# Designing a nanobody against RsfS, one side chain at a time

A tryptophan on a β-strand is the most distinctive residue of this site, and around it lie aliphatic and aromatic side chains, with acidic residues nearby. The target is the ribosomal silencing factor RsfS from Candidatus Midichloria mitochondrii, and the binder is a nanobody.

Target sequence: MKDIEYIKDVILNSLDQDQAEDIKVCDLTNKMDFARYLVIASGRSNRHVASLIENLMERLKNINILSTASGLEEANWVLLDAGDIVVNAFIPEYRALYKLEELWG

Starting nanobody: QVQLVESGGGLVQAGDSLRLSCAASGRLFAFQDIAWFRQAPGKEREFVAAIGFFGGPEYYADSVRGRFTISKDNAKNTVNLRMNSLKSEDTAIYYCAARLAPYGPDVYSSSDYEYWGQGTQVTVSS

A model of the two together, with the target as the first chain:
Amino acid sequence: MKDIEYIKDVILNSLDQDQAEDIKVCDLTNKMDFARYLVIASGRSNRHVASLIENLMERLKNINILSTASGLEEANWVLLDAGDIVVNAFIPEYRALYKLEELWG
Amino acid sequence: QVQLVESGGGLVQAGDSLRLSCAASGRLFAFQDIAWFRQAPGKEREFVAAIGFFGGPEYYADSVRGRFTISKDNAKNTVNLRMNSLKSEDTAIYYCAARLAPYGPDVYSSSDYEYWGQGTQVTVSS
Repeated sequence: MKDIEYIKDVILNSLDQDQAEDIKVCDLTNKMDFARYLVIASGRSNRHVASLIENLMERLKNINILSTASGLEEANWVLLDAGDIVVNAFIPEYRALYKLEELWG
Repeated sequence: QVQLVESGGGLVQAGDSLRLSCAASGRLFAFQDIAWFRQAPGKEREFVAAIGFFGGPEYYADSVRGRFTISKDNAKNTVNLRMNSLKSEDTAIYYCAARLAPYGPDVYSSSDYEYWGQGTQVTVSS
């Protein structure tokens, strides 16, 4: 079993390698119980957002971590549920609209 | 998997108030858009109100704006619809519906909602 800090590093490295912008990690310990970490990032376009998440899903699969994506078809915002870590990738307009990182810091 | 159970319907007089509740399940409740739709006999299902993930933003049909208030209680996994100044045209079966928030801000189309409750009857007599 991979520990959660290793999985977090795989996620952050994947997003960075694929040139995601403004990557932010919110530690949800003792704040919410749906996940340990919330990761938020921007892509330059819908296509870039989709590829960020699709590539991340593949890299997680290579380390035996199952994940489920929502929103890939339109990709204004894609949510990736990786269990203890939830990743959200947005085009900047949608990120500004929803302001997820302001809810927890 | 999301399960939705509506409650709070009933028979009331015009001008009365009523509170509907939608109990929702699911680990990612905080990320769900929750909407109320209604359907009167012989009519198409129509949008009433919606509330986005984490308790905002709120959306209302023009016919209910100013009279109905939607709210979300993340601690209880519930969405409430407070209906004030009820009119006979508000008579309908009210349905709670849910979708995961990545559908974006367009909350009005019933076809975008994957999960539906059984409905609760609201009847407003004059």

Nothing here is measured: the complexes are predicted structures, and each effect on binding is computed from their interfaces. Numbering runs sequentially along each chain and follows no antibody scheme. Every trial is compared with the parent, meaning the best design up to that point.

## CDR3 beside target Ser70

Trial 1 makes the nanobody mutation Leu100Gln, and predicted affinity is about the same. The CDR3 leucine rests against target Ser70, whereas glutamine finds no lasting partner. Contacts appear elsewhere, including nanobody Phe31 with the target's own Leu100. Either these compensate or the Ser70 contact is worth little. The parent keeps its leucine.

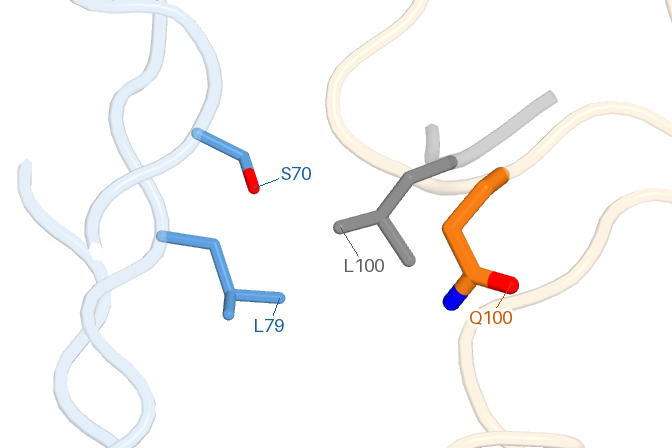
Leu100Gln near target Ser70 and Leu79, with the old side chain in gray, the new one in orange and target residues in blue. Each close-up shows one of several predicted models, with close polar atoms joined by dashes; the description keeps to bonds found in a majority of the models.

Trial 2, Pro102Ala, also leaves predicted affinity essentially unchanged. This CDR3 proline touches target Ser70 and Trp77, and alanine retains only Trp77, while nanobody Phe31 again picks up target Leu100. The proline ring seems dispensable, but the mutation is not kept.

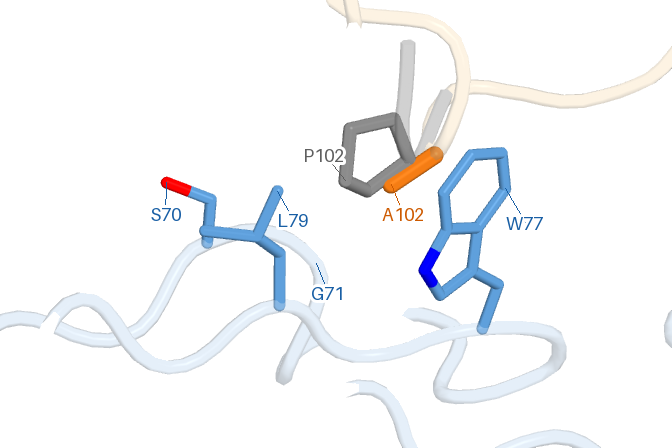
Pro102Ala with target Ser70, Gly71, Trp77 and Leu79.

## CDR2 and CDR1 on the hydrophobic patch

With Phe53Pro in trial 3, the nanobody is predicted to bind far more tightly. The CDR2 phenylalanine lies against target Trp77, Tyr98 and Leu100. Proline keeps the first two, and nanobody Phe31 now reaches target Leu38. My inference is that the large ring crowds this spot, and that a compact, rigid residue lets CDR1 settle further in. This design becomes the parent.

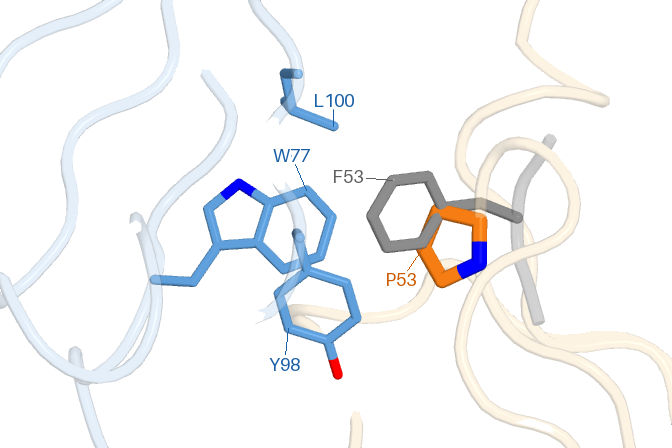
Phe53Pro with target Trp77, Tyr98 and Leu100.

Trial 4 combines Phe31Trp and Pro53Val, giving a poorer predicted binder. In the parent, CDR1's Phe31 sits among target Phe34, Leu38, Trp77, Leu79 and Val86. Tryptophan keeps all of these and adds Asn88 and Leu100, while valine touches the same Trp77 and Tyr98 as proline. The indole may be too bulky, or CDR2 may miss proline's backbone constraint; the pair cannot tell us which. More contacts need not mean a better fit.

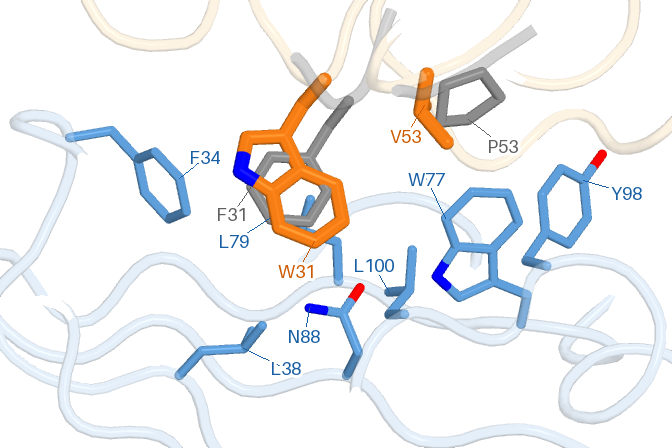
Phe31Trp and Pro53Val with target Phe34, Leu38, Trp77, Leu79, Asn88, Tyr98 and Leu100.

Predicted affinity decreases with Leu28Tyr in trial 5. This CDR1 leucine lies against target Phe34 and Asp81. Tyrosine stays by Asp81 and forms a hydrogen bond to it, but leaves Phe34. A hydrogen bond that competes with water often gains little, and here it probably fails to pay for the lost nonpolar packing. Leucine stays.

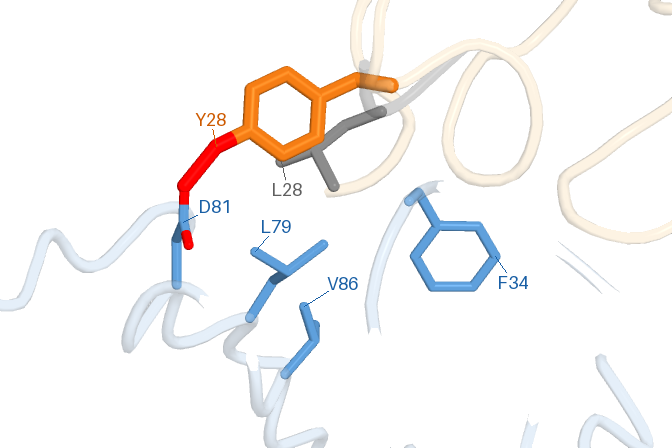
Leu28Tyr with target Phe34, Leu79, Asp81 and Val86.

## CDR3 around target Trp77

Trial 6 tries Pro102Val, and predicted affinity increases. In the current parent, proline touches only target Trp77. Valine covers Ser70 and Gly71 as well, and framework Asn74 of the nanobody meets target Met32. A short, β-branched side chain plausibly fills this space better than proline or alanine does. Val102 joins Pro53 in the parent.

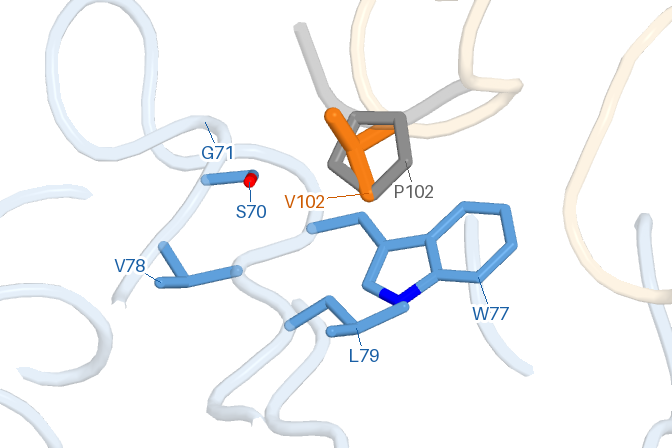
Pro102Val with target Ser70, Gly71, Trp77, Val78 and Leu79.

Gly104Tyr, in trial 7, is predicted to bind more weakly. The CDR3 glycine only grazes target Tyr94 and Tyr98, and the added ring settles on nothing. Nanobody Tyr103 gains target Ser70, but nanobody Pro105 loses Tyr94 and the framework loses Met32. This suggests that the loop shifts to accommodate the side chain, and the mutation is dropped.

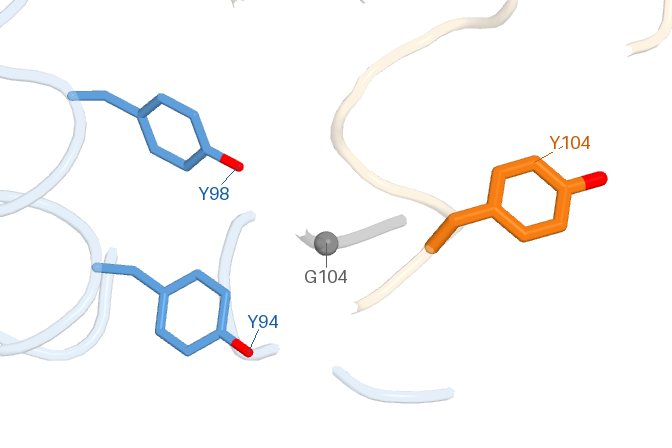
Gly104Tyr with target Tyr94 and Tyr98.

Trial 8 pairs Phe31Val with Val102Tyr, and predicted affinity is far lower. Both original side chains touch target Trp77, with Phe31 filling the neighbouring hydrophobic patch and Val102 covering Ser70 and Gly71. The mutant cannot be placed reliably on the target, so there are no new contacts to interpret. A cavity at position 31, crowding at 102, or both could be responsible.

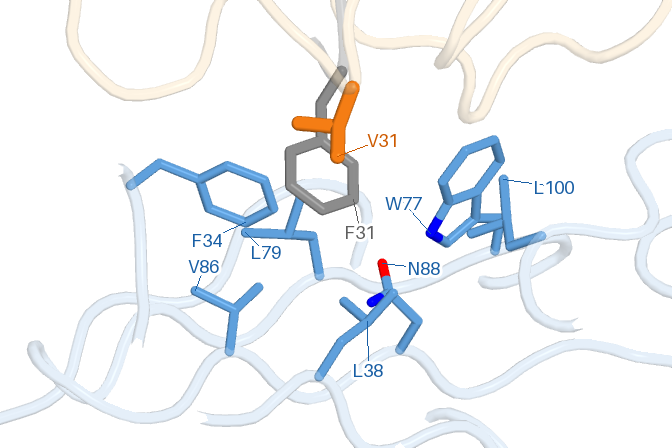
Phe31Val with target Phe34, Leu38, Trp77, Leu79, Val86, Asn88 and Leu100.

In trial 9, Tyr103Gln and Gly104Asn together make a poorer predicted binder. Nanobody Tyr103 only brushes target Ser70, Gly71, Glu73 and Glu74, and Gly104 is similarly peripheral. Neither amide finds a stable partner, and the framework contact with target Met32 disappears. The polar groups seem to bring nothing in return, though the loss cannot be assigned to either mutation. Neither is kept.

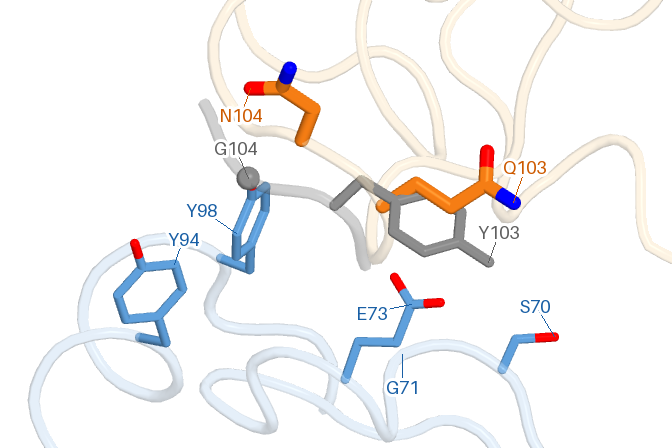
Tyr103Gln and Gly104Asn with target Ser70, Gly71, Glu73, Tyr94 and Tyr98.

## CDR1 at target Asp81

Trial 10 is Arg27Ala, and predicted affinity decreases. The CDR1 arginine forms a salt bridge with target Asp81, donates hydrogen bonds to the backbone of Phe34 and Gly83, and also leans against Phe34. Alanine does none of this. Arginine's reach and charged, hydrogen-bonding tip appear well matched to this edge of the site, and it stays.

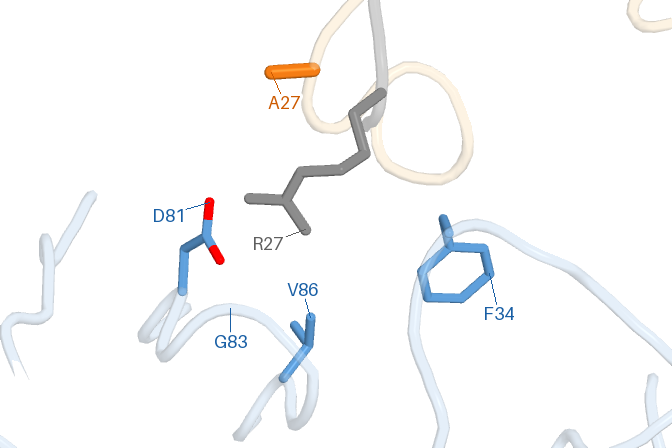
Arg27Ala with target Phe34, Asp81, Gly83 and Val86.

## CDR3 and CDR2 along the rim

The Gly104Pro mutant of trial 11 is predicted to bind more weakly. Where glycine skims target Tyr94 and Tyr98, proline lies against Glu74 instead. Proline rules out many backbone angles open to glycine, so the new contact may come with a less suitable loop shape. The parent retains glycine.

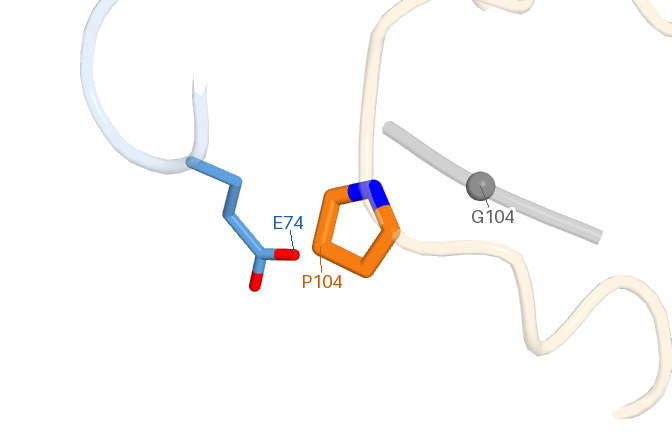
Gly104Pro with target Glu74, the old binder laid onto the new pose.

Trial 12 introduces Pro57Ile and Tyr103Leu, and the result is a better predicted binder. In CDR2, Pro57 touches target Tyr98, and isoleucine extends this to Leu97. In CDR3, Leu103 is as marginal as the tyrosine it replaces, only brushing target Glu74. The added nonpolar packing at 57 is a tempting explanation, but neither mutation is tested alone. Both enter the parent.

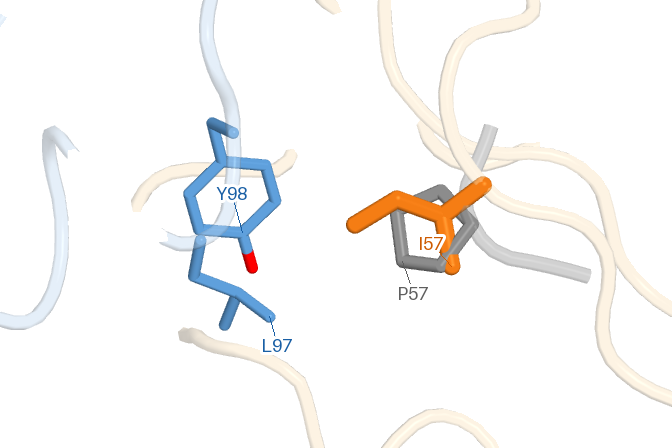
Pro57Ile with target Leu97 and Tyr98.

Predicted affinity holds roughly steady with Val102Thr in trial 13. Threonine keeps valine's contacts with target Ser70 and Trp77 but lets go of Gly71. Both side chains are β-branched and similar in size, which suggests that shape matters more here than being wholly nonpolar. Valine remains in the parent.

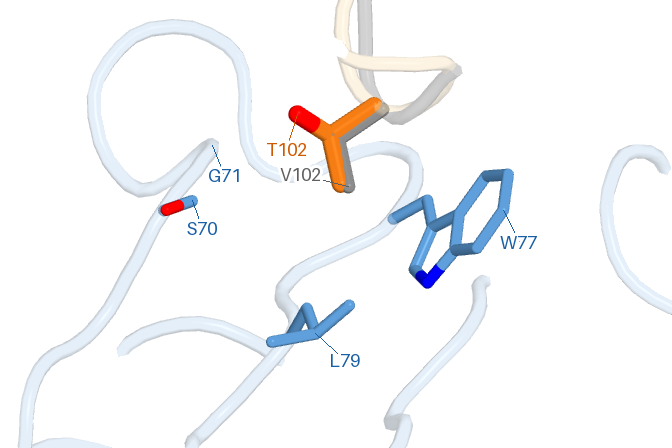
Val102Thr with target Ser70, Gly71, Trp77 and Leu79.

For Gly104Asp in trial 14, predicted affinity is much lower. Aspartate gives up glycine's slight contact with target Tyr94 and Tyr98 and gains no firm replacement, while the adjacent nanobody Pro105 comes away from both Tyr94 and Leu97. As with the other replacements here, the loop probably needs glycine's small size or backbone freedom. A negative charge near target Glu74 could add to the cost. Glycine stays.

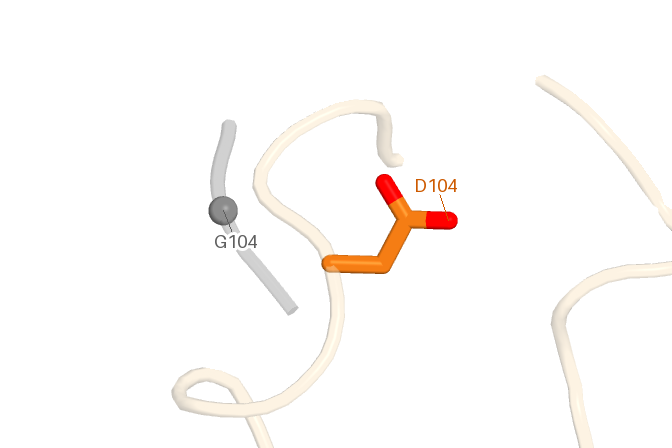
Gly104Asp, the old binder laid onto the new pose, with no target residue close enough to be drawn.

## CDR1 and CDR2 around target Phe34 and Leu100

Trial 15, Leu28Met, makes no real difference to predicted affinity. Methionine trades leucine's contacts with target Phe34 and Asp81 for Leu79 and Val86, and nanobody Ala30 moves against Phe34. Unlike tyrosine, this flexible side chain finds other nonpolar partners, which may be why it is tolerated. The parent is unchanged.

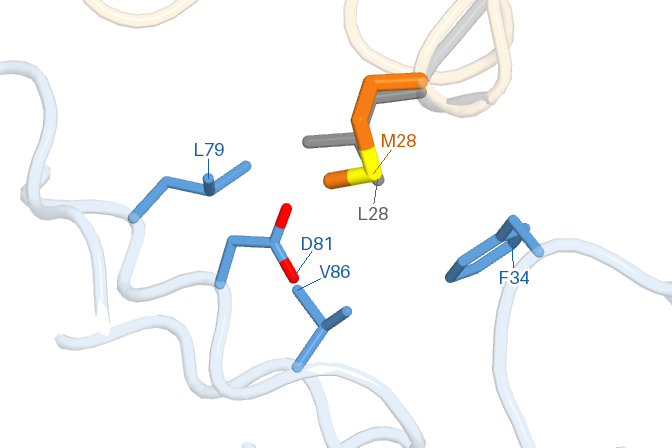
Leu28Met with target Phe34, Leu79, Asp81 and Val86.

Trial 16 restores the starting residue with Pro53Phe, and the design is a far poorer predicted binder. In this parent, proline touches target Trp77, Tyr98 and Leu100, and phenylalanine touches exactly the same set. The losses are elsewhere: nanobody Phe31 leaves target Leu38, and nanobody Ile57 leaves Leu97 and Tyr98. This supports the idea that the large ring holds its neighbours off the surface. Proline is retained.

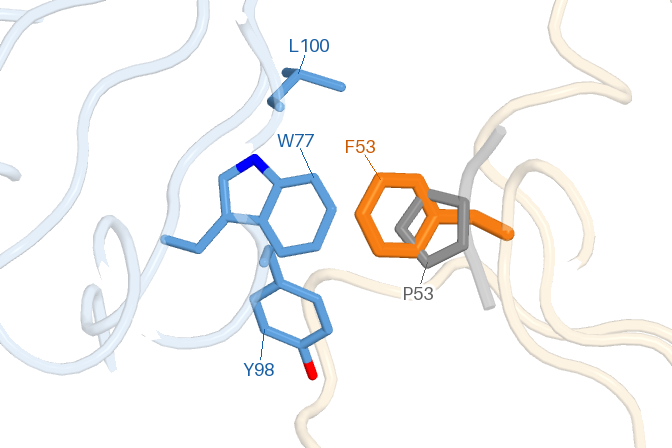
Pro53Phe with target Trp77, Tyr98 and Leu100.

With Phe54Ser in trial 17, predicted affinity is lower. This CDR2 ring spans target Phe34, Leu100, Leu103 and Trp104, while serine reaches only Leu103. Nanobody Ala30 and Phe31 pick up Trp104 and Leu100 respectively, but contacts from nanobody Leu28, Asn74 and Pro105 are lost. A small polar residue apparently cannot cover such a broad greasy surface, so Phe54 stays.

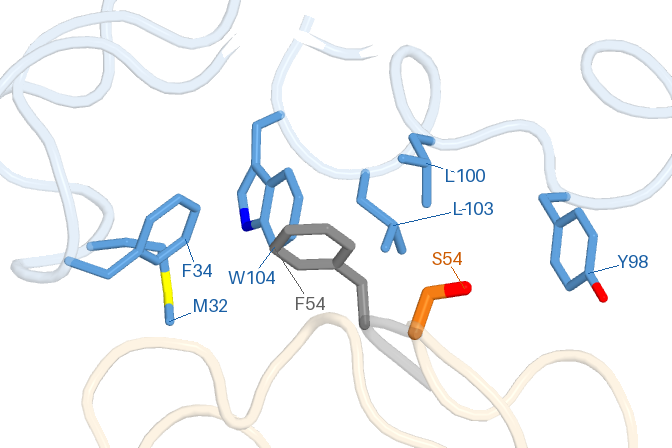
Phe54Ser with target Met32, Phe34, Tyr98, Leu100, Leu103 and Trp104.

## The assembled interface

The best design overall comes from trial 12 and carries Phe53Pro, Pro57Ile, Pro102Val and Tyr103Leu. It is predicted to bind far more tightly than the starting nanobody, and its interface is modelled with confidence.

Final nanobody: QVQLVESGGGLVQAGDSLRLSCAASGRLFAFQDIAWFRQAPGKEREFVAAIGPFGGIEYYADSVRGRFTISKDNAKNTVNLRMNSLKSEDTAIYYCAARLAVLGPDVYSSSDYEYWGQGTQVTVSS

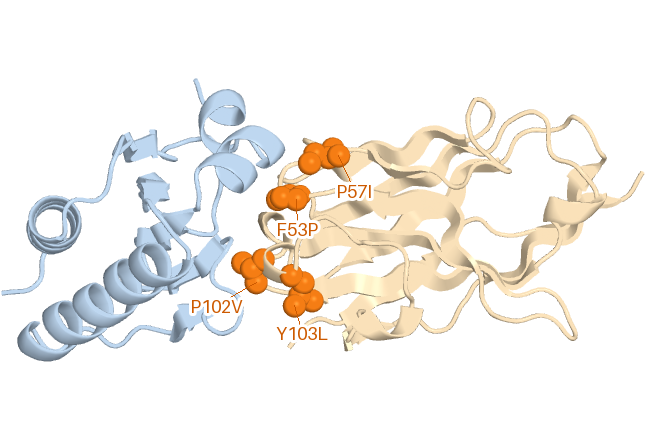
The whole final complex, with the target in pale blue, the binder in pale orange and the side chains that differ from the start as orange spheres.

## What RsfS wants from a binder

The predictions favor a closely fitted, mostly hydrophobic interface with a charged anchor at its edge. That anchor is nanobody Arg27, paired with target Asp81 and the nearby backbone. Phenylalanine at 54 covers the target's Phe34, Leu100, Leu103 and Trp104. Phenylalanine at 31 sits on target Phe34, Leu38, Leu79 and Val86, although its replacements are tested only alongside other mutations. Position 28 accepts leucine or methionine.

Beside target Trp77, compact side chains are favored: proline at nanobody position 53, where the predicted gain is largest, and valine or threonine at 102. Isoleucine at 57 and leucine at 103 are favored as a pair. Glycine is preferred at 104, probably because it lets nanobody Pro105 lie against target Tyr94 and Leu97.

The predictions argue against phenylalanine at 53, tyrosine at 28, trimming Arg27 or Phe54, and replacing Gly104. They also warn against judging a mutation by its own contacts, since a side chain can keep every partner and still cost its neighbours theirs.